Variants of a minibinder against an HPr domain-containing protein

The starting design was a 64-residue minibinder that laid two helices against an HPr domain-containing protein from Lachnospiraceae, covering a largely helical surface and an adjoining strand.

Target sequence: MDGKCFHERREGKVEPIRVLFQSMEDCQRFVLAVENYPFNIDLRSGRHVIDGKSMLGILGFGLHRVLDLRLHTDDRKLAEEVLSKIEFCICRENMNIAI

Starting design: SVEEGYQAILEIGKYVFDLDGAVNELRELFPKSSEINKELDEIDEERKKIDKSAQRIFDLIKAQ

Predicted complex (target, then binder):
């Protein structure tokens, strides 16, 4: 199930990729950025998992929630390309540290 | 109004969220049944059509 999943690394450690959607426009922008890539993308919170290419699924989660992003690819170049396109909604722990 | 239109799209999103949850539960309960997973893939394909229509509606509402 998780045998082919991209992991972002920092200082040699696997970092979780987290996203936050603050509007319906953010959700649409995300989906448009990722929908045509040839690998599965999912978003999760707790036990709930949805198709990251589904604008309605994301809206059903609810806005203003931090979600875990999973890119199901081992192609680092494609994964980094996706991350660049969705930078607008990525939550980066090193830039917004809260204890 | 545009705001009421956005709210209606959010309501559609709640149904899609529940559908995806149910599909995932069935996949977890019957992970080795190729027959069940084939039908769940068909459900996912129909959901994608609903998603595309909702995106077009969202664009049309934004243009109001």
């Amino acid at each position: 199930m998780d045998g082919k999943c991209f992991h972002e690394r920092r200082e040699g450690k696997v970092e979780p990729i987290r996203v936050l959607f603050q509007s319906m426009e953010d959700c649409q922008r995300f989906v448009l950025a990722v929908e045509n890539y040839p690998f599965n993308i999912d978003l999760r919170s707790g036990r709930h998992v949805i198709d990251g290419k589904s604008m309605l699924g994301i809206l059903g989660f609810g806005l203003h929630r931090v979600l875990d992003l999973r890119l199901h690819t081992d192609d680092r170049k494609l994964a980094e390309e996706v991350l660049s396109k969705i930078e607008f909604c990525i939550c980066r722990e090193n830039m917004n540290i809260a204890i | 109004s545009v705001e009421e239109g956005y709210q209606a799209i959010l309501e559609i999103g709640k149904y899609v969220f529940d559908l995806d949850g149910a599909v995932n539960e069935l996949r977890e309960l019957f992970p080795k049944s190729s027959e069940i997973n084939k039908e769940l893939d068909e459900i996912d394909e129909e959901r994608k059509k609903i998603d595309k229509s909702a995106q077009r509606i969202f664009d049309l509402i934004k243009a109001q």

The binder's first helix made mainly hydrophobic contacts, running from target Met24 past Leu56 to His48 and Ile50. Its second helix combined packing with polar bonds around target Gln28, Asp51 and Ser54. All structures and effects on binding described here were computed, not measured. Mutations refer to the binder, and each variant was compared with its parent, the best design up to that point.

V16M with K32N left predicted affinity essentially unchanged, and the parent was kept. Methionine lay against target Leu56 as valine had, while loop position 32 made no lasting contact with the target as either lysine or asparagine.

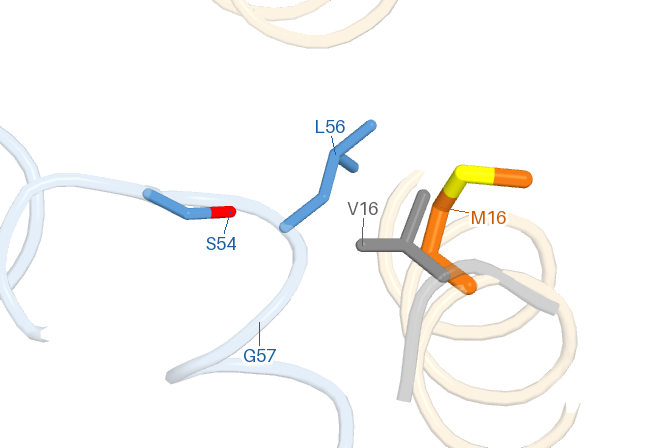
V16M beside target Ser54, Leu56 and Gly57, with the old side chain in gray, the new one in orange and target residues in blue. Throughout, dashed lines are the polar contacts of just the one model drawn; the discussion ignores those that don't recur across predictions.

N24L with D59H lowered predicted affinity. Histidine lost the hydrogen bond from binder Asp59 to target Gln28, and leucine lost the glancing contact of binder Asn24 with target Val49. Either loss could have mattered, and a new hydrogen bond from binder Arg47 to target Ser54 apparently did not compensate.

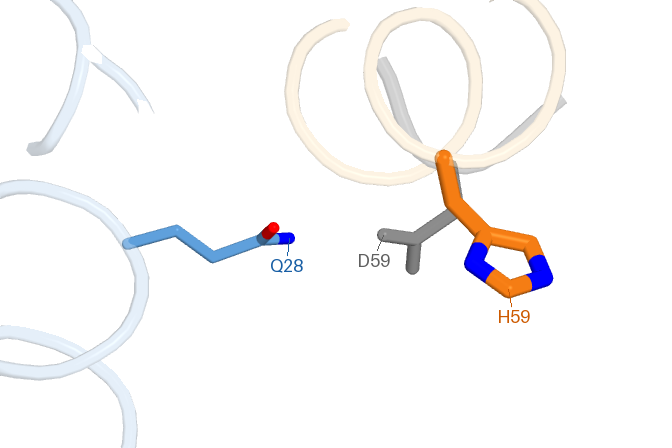
D59H beside target Gln28.

Pairing Y6V with N24L also gave lower predicted affinity. Valine still reached target Met24, though it offers less surface than tyrosine, and binder Leu24 again made no stable contact. The shared N24L may have contributed to both declines, but it was never tested alone.

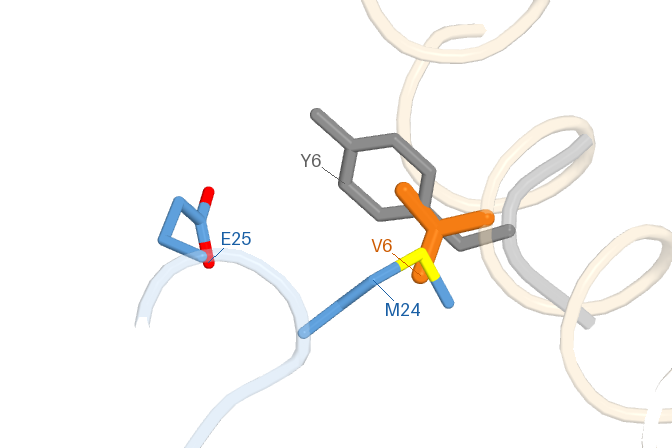
Y6V near target Met24 and Glu25.

For D20H with D51I, predicted affinity was much lower, and the complex could not be modelled reliably. Binder Asp20 had only grazed target Ile50, whereas binder Asp51 had hydrogen-bonded to target Ser54 and the backbone of Met55 and Leu56. An isoleucine side chain cannot form such bonds, making D51I the likelier cause.

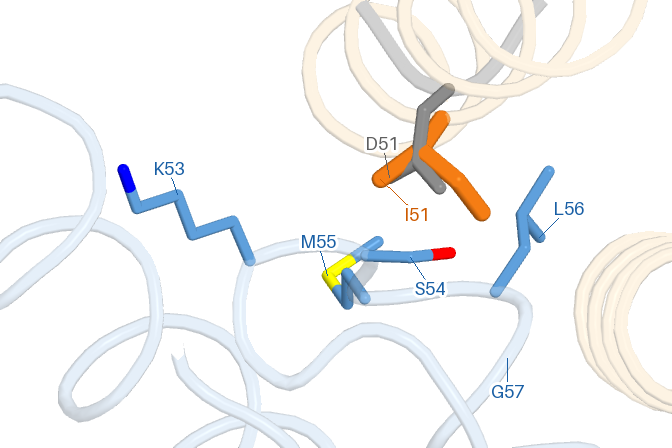
D51I, laid onto the parent's pose, with target Lys53, Ser54, Met55, Leu56 and Gly57.

G21Q gave much higher predicted affinity and was carried forward. Glycine had made no consistent contact, but glutamine rested against target His48 and hydrogen-bonded both to it and to the backbone of target Val49. Its length and terminal amide probably suited the strand's available polar groups, extending the interface.

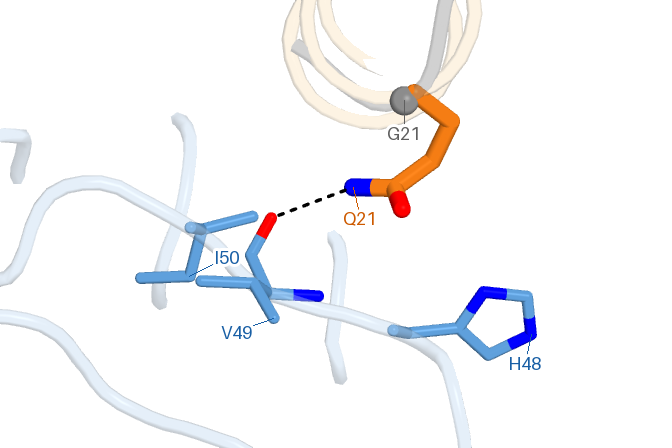
G21Q beside target His48, Val49 and Ile50.

Predicted affinity fell sharply when F17T and A54W were combined. Binder Phe17 had spanned target His48, Ile50, Gly60 and Phe61; threonine kept only the Gly60 contact and added a hydrogen bond to the Gly57 backbone. Tryptophan, like alanine, touched target Leu56. Hydrogen bonds from binder Gln21 to target His48 and from binder Asn24 to the target Val49 backbone disappeared. Lost aromatic packing, added bulk or both may have unsettled the fit.

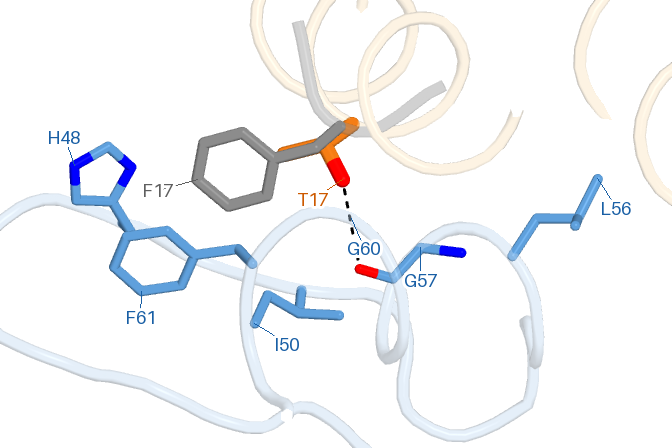
F17T among target His48, Ile50, Leu56, Gly57, Gly60 and Phe61.

K62G made little difference to predicted affinity and was not retained. The hydrogen bond to target Gln28 was lost, while binder Phe58 gained contact with target Met55. That bond, near the binder's end, therefore seemed dispensable.

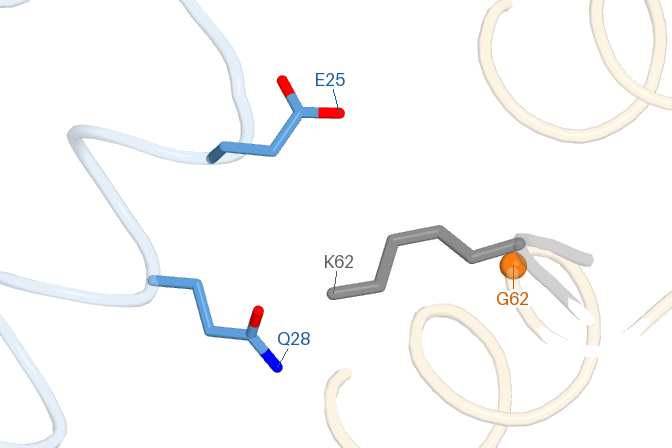
K62G near target Glu25 and Gln28.

The variant carrying G13Q and Q55W had far lower predicted affinity and no dependable binding arrangement. In the parent, binder Gly13 had brushed target Leu56 and Gly60, and binder Gln55 had lain against target Met55. Either larger side chain could have crowded the interface.

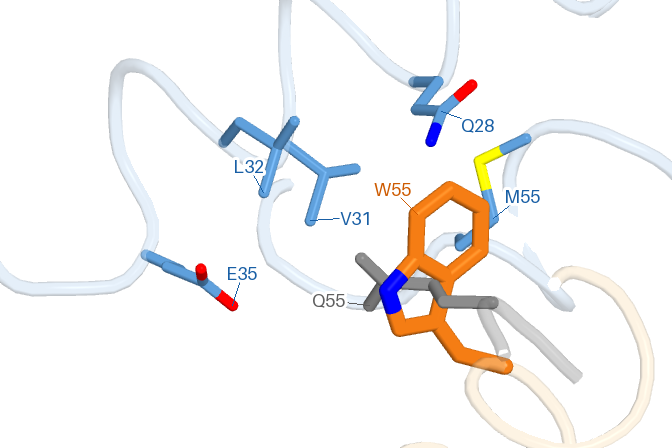
Q55W with target Gln28, Val31, Leu32, Glu35 and Met55.

D51S alone greatly lowered predicted affinity, leaving the binder's placement uncertain. Serine is polar, but shorter than aspartate and uncharged. It probably could not engage target Ser54 and the backbone of Met55 and Leu56 together, at the start of a helix, where exposed amide groups favor a carboxylate.

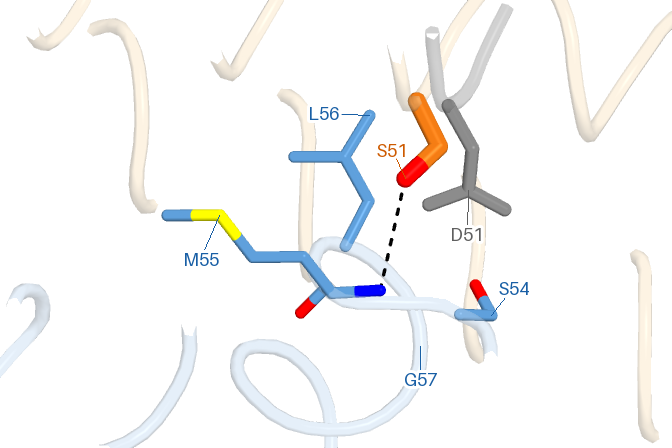
D51S beside target Ser54, Met55, Leu56 and Gly57.

With G13R, predicted affinity was again much lower, and no well-defined complex emerged. Having no side chain, glycine presumably let the first helix pass close to target Leu56 and Gly60, leaving no room for arginine.

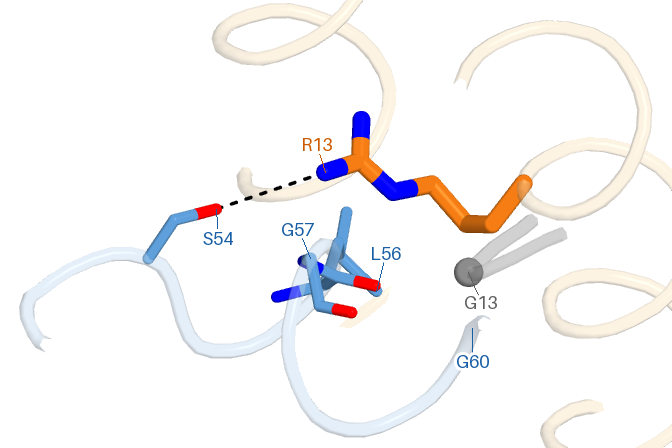
G13R with target Ser54, Leu56, Gly57 and Gly60.

Together, F17Y and D20Q raised predicted affinity, and this variant became the parent. Where aspartate had made only faint contact, binder Gln20 packed against target Ile50 and hydrogen-bonded to target Ser54 and the backbone of target Asp51. Tyrosine kept the other contacts of phenylalanine but lost target His48, as did binder Gln21. The contacts thus pointed to the longer, neutral glutamine, although this pair alone could not establish that.

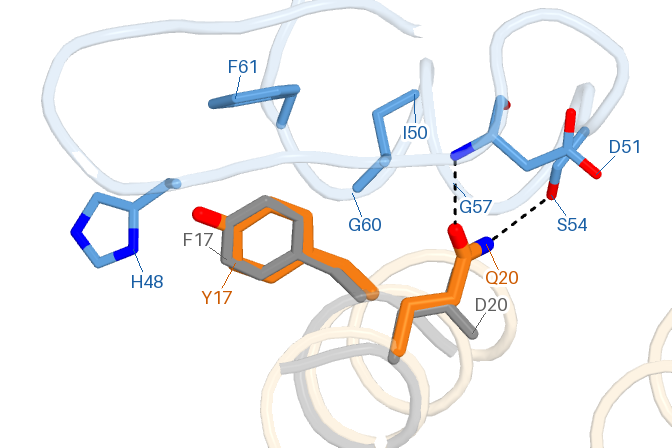
F17Y and D20Q with target His48, Ile50, Asp51, Ser54, Gly60 and Phe61.

Y17F with Q55M produced higher predicted affinity, and both mutations were carried forward. Binder Phe17 and Gln21 regained their packing against target His48. Binder Met55 reached target Val31 and Leu32 as well as target Met55, while a salt bridge from binder Lys52 to target Glu35 was lost. Better packing at either site could have explained the gain.

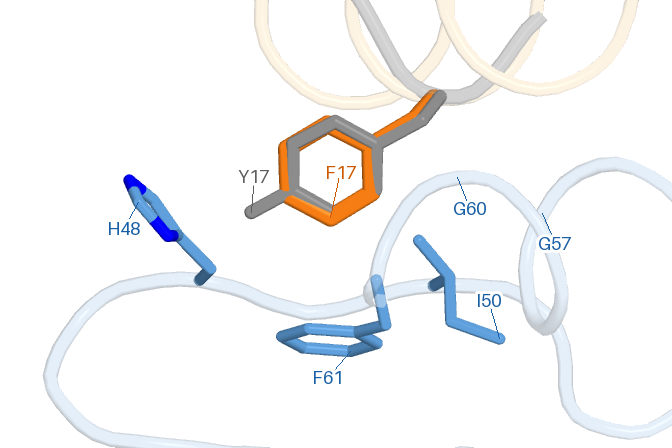
Y17F among target His48, Ile50, Gly57, Gly60 and Phe61.

After E28K and M55Q, predicted affinity was about the same, so the parent stood. Neither residue at binder position 28 engaged the target. Glutamine gave up target Val31 and Leu32, but binder Lys52 recovered its salt bridge to target Glu35. This even exchange suggested that the preceding gain owed more to restoring binder Phe17 than to methionine.

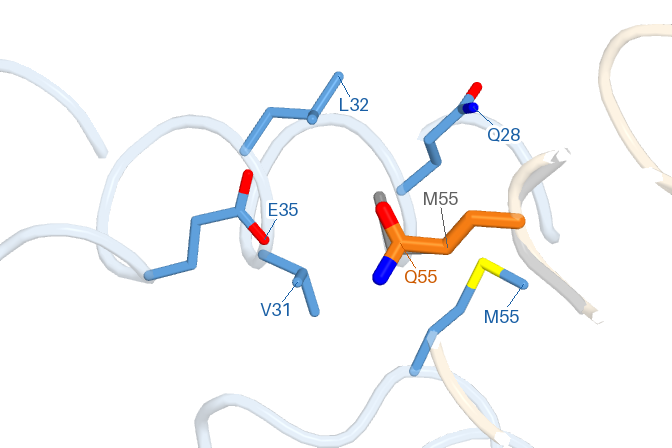
M55Q with target Gln28, Val31, Leu32, Glu35 and Met55.

Combining R47E with A54E lowered predicted affinity. The charge reversal removed the salt bridge from binder Arg47 to target Asp51. Binder Glu54 lay against target Met55 and Leu56, placing a charge on a hydrophobic surface where alanine had touched only Leu56. Both changes were plausibly unfavorable, but their effects were not separated.

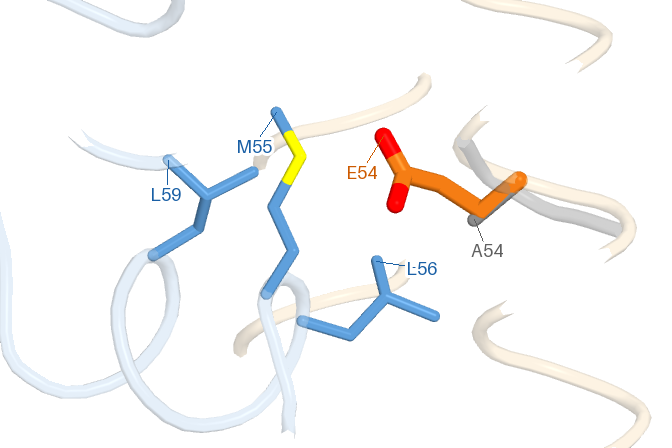
A54E beside target Met55, Leu56 and Leu59.

Y6L with G13I led to much lower predicted affinity. Isoleucine packed against target Leu56 and Leu59, yet binder positions 6, 9 and 10 all lost target Met24, and binder Leu10 also lost target Leu59. The branched side chain may have wedged the helix away, consistent with the other replacements of binder Gly13, although removing tyrosine could have contributed.

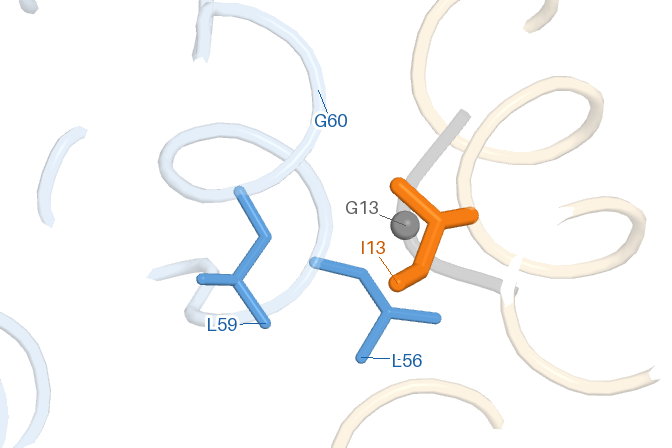
G13I with target Leu56, Leu59 and Gly60.

Predicted affinity dropped steeply with V16Y and D51V, and the binder could not be placed with confidence. Valine could not supply the hydrogen bonds of binder Asp51, a likely explanation given the result for D51S. Tyrosine may also have been too bulky beside target Leu56.

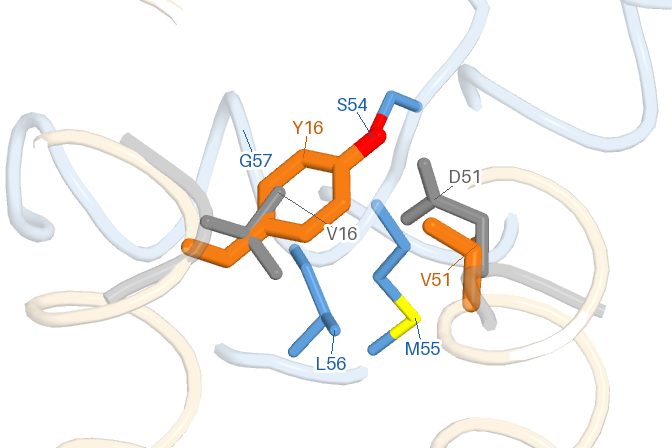
D51V and V16Y near target Ser54, Met55, Leu56 and Gly57.

K62R left predicted affinity level with the parent's and was not adopted. Arginine preserved the hydrogen bond to target Gln28, as might be expected of another long, positively charged donor.

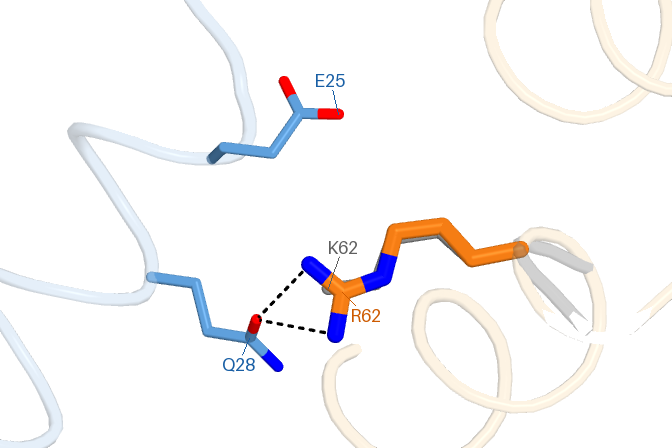
K62R near target Glu25 and Gln28.

F58L had no appreciable effect on predicted affinity, and the parent was kept. Leucine maintained contact with target Met24 and Gln28 and exchanged target Glu25 for target Met55, while binder Met55 gained contact with target Gln28. An aromatic ring appeared unnecessary here.

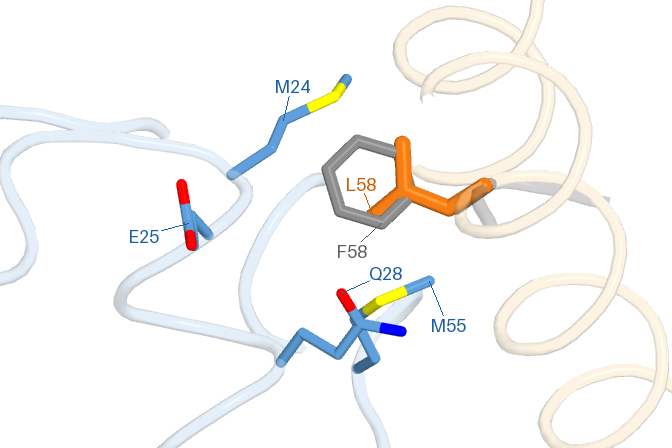
F58L among target Met24, Glu25, Gln28 and Met55.

The best design overall carried D20Q, G21Q and Q55M. Its interface was modelled with confidence, and its predicted affinity was much higher than that of the starting design.

Final design: SVEEGYQAILEIGKYVFDLQQAVNELRELFPKSSEINKELDEIDEERKKIDKSAMRIFDLIKAQ

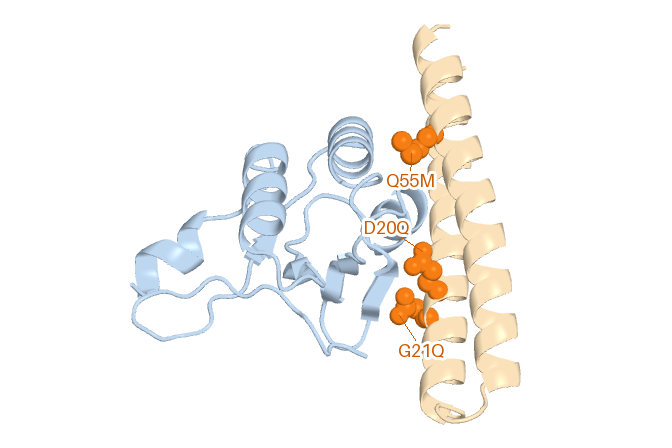
The final complex, with the target in pale blue, the binder in pale orange and side chains that differ from the start as orange spheres.

Against this target, the predictions favored a binder with polar anchors around a closely fitted hydrophobic patch. They preferred aspartate at binder position 51, bonding to target Ser54 and the adjacent backbone, and glycine at 13, where space beside target Leu56 and Gly60 seemed tight. Along the target's His48 to Asp51 strand they favored glutamine at binder position 21 and, on evidence from paired mutations, glutamine at 20 and phenylalanine at 17. Binder Tyr6, Asn24, Arg47, Ala54 and Asp59 appeared worth keeping, though none was tested alone. There was more latitude elsewhere in the binder, with valine or methionine at 16, methionine or glutamine at 55, phenylalanine or leucine at 58, and lysine, arginine or glycine at 62. The predictions argued most clearly against adding bulk at binder position 13 or removing the carboxylate at 51, and more tentatively against a small residue at 17, an acidic one at 47, or a large or charged one at 54.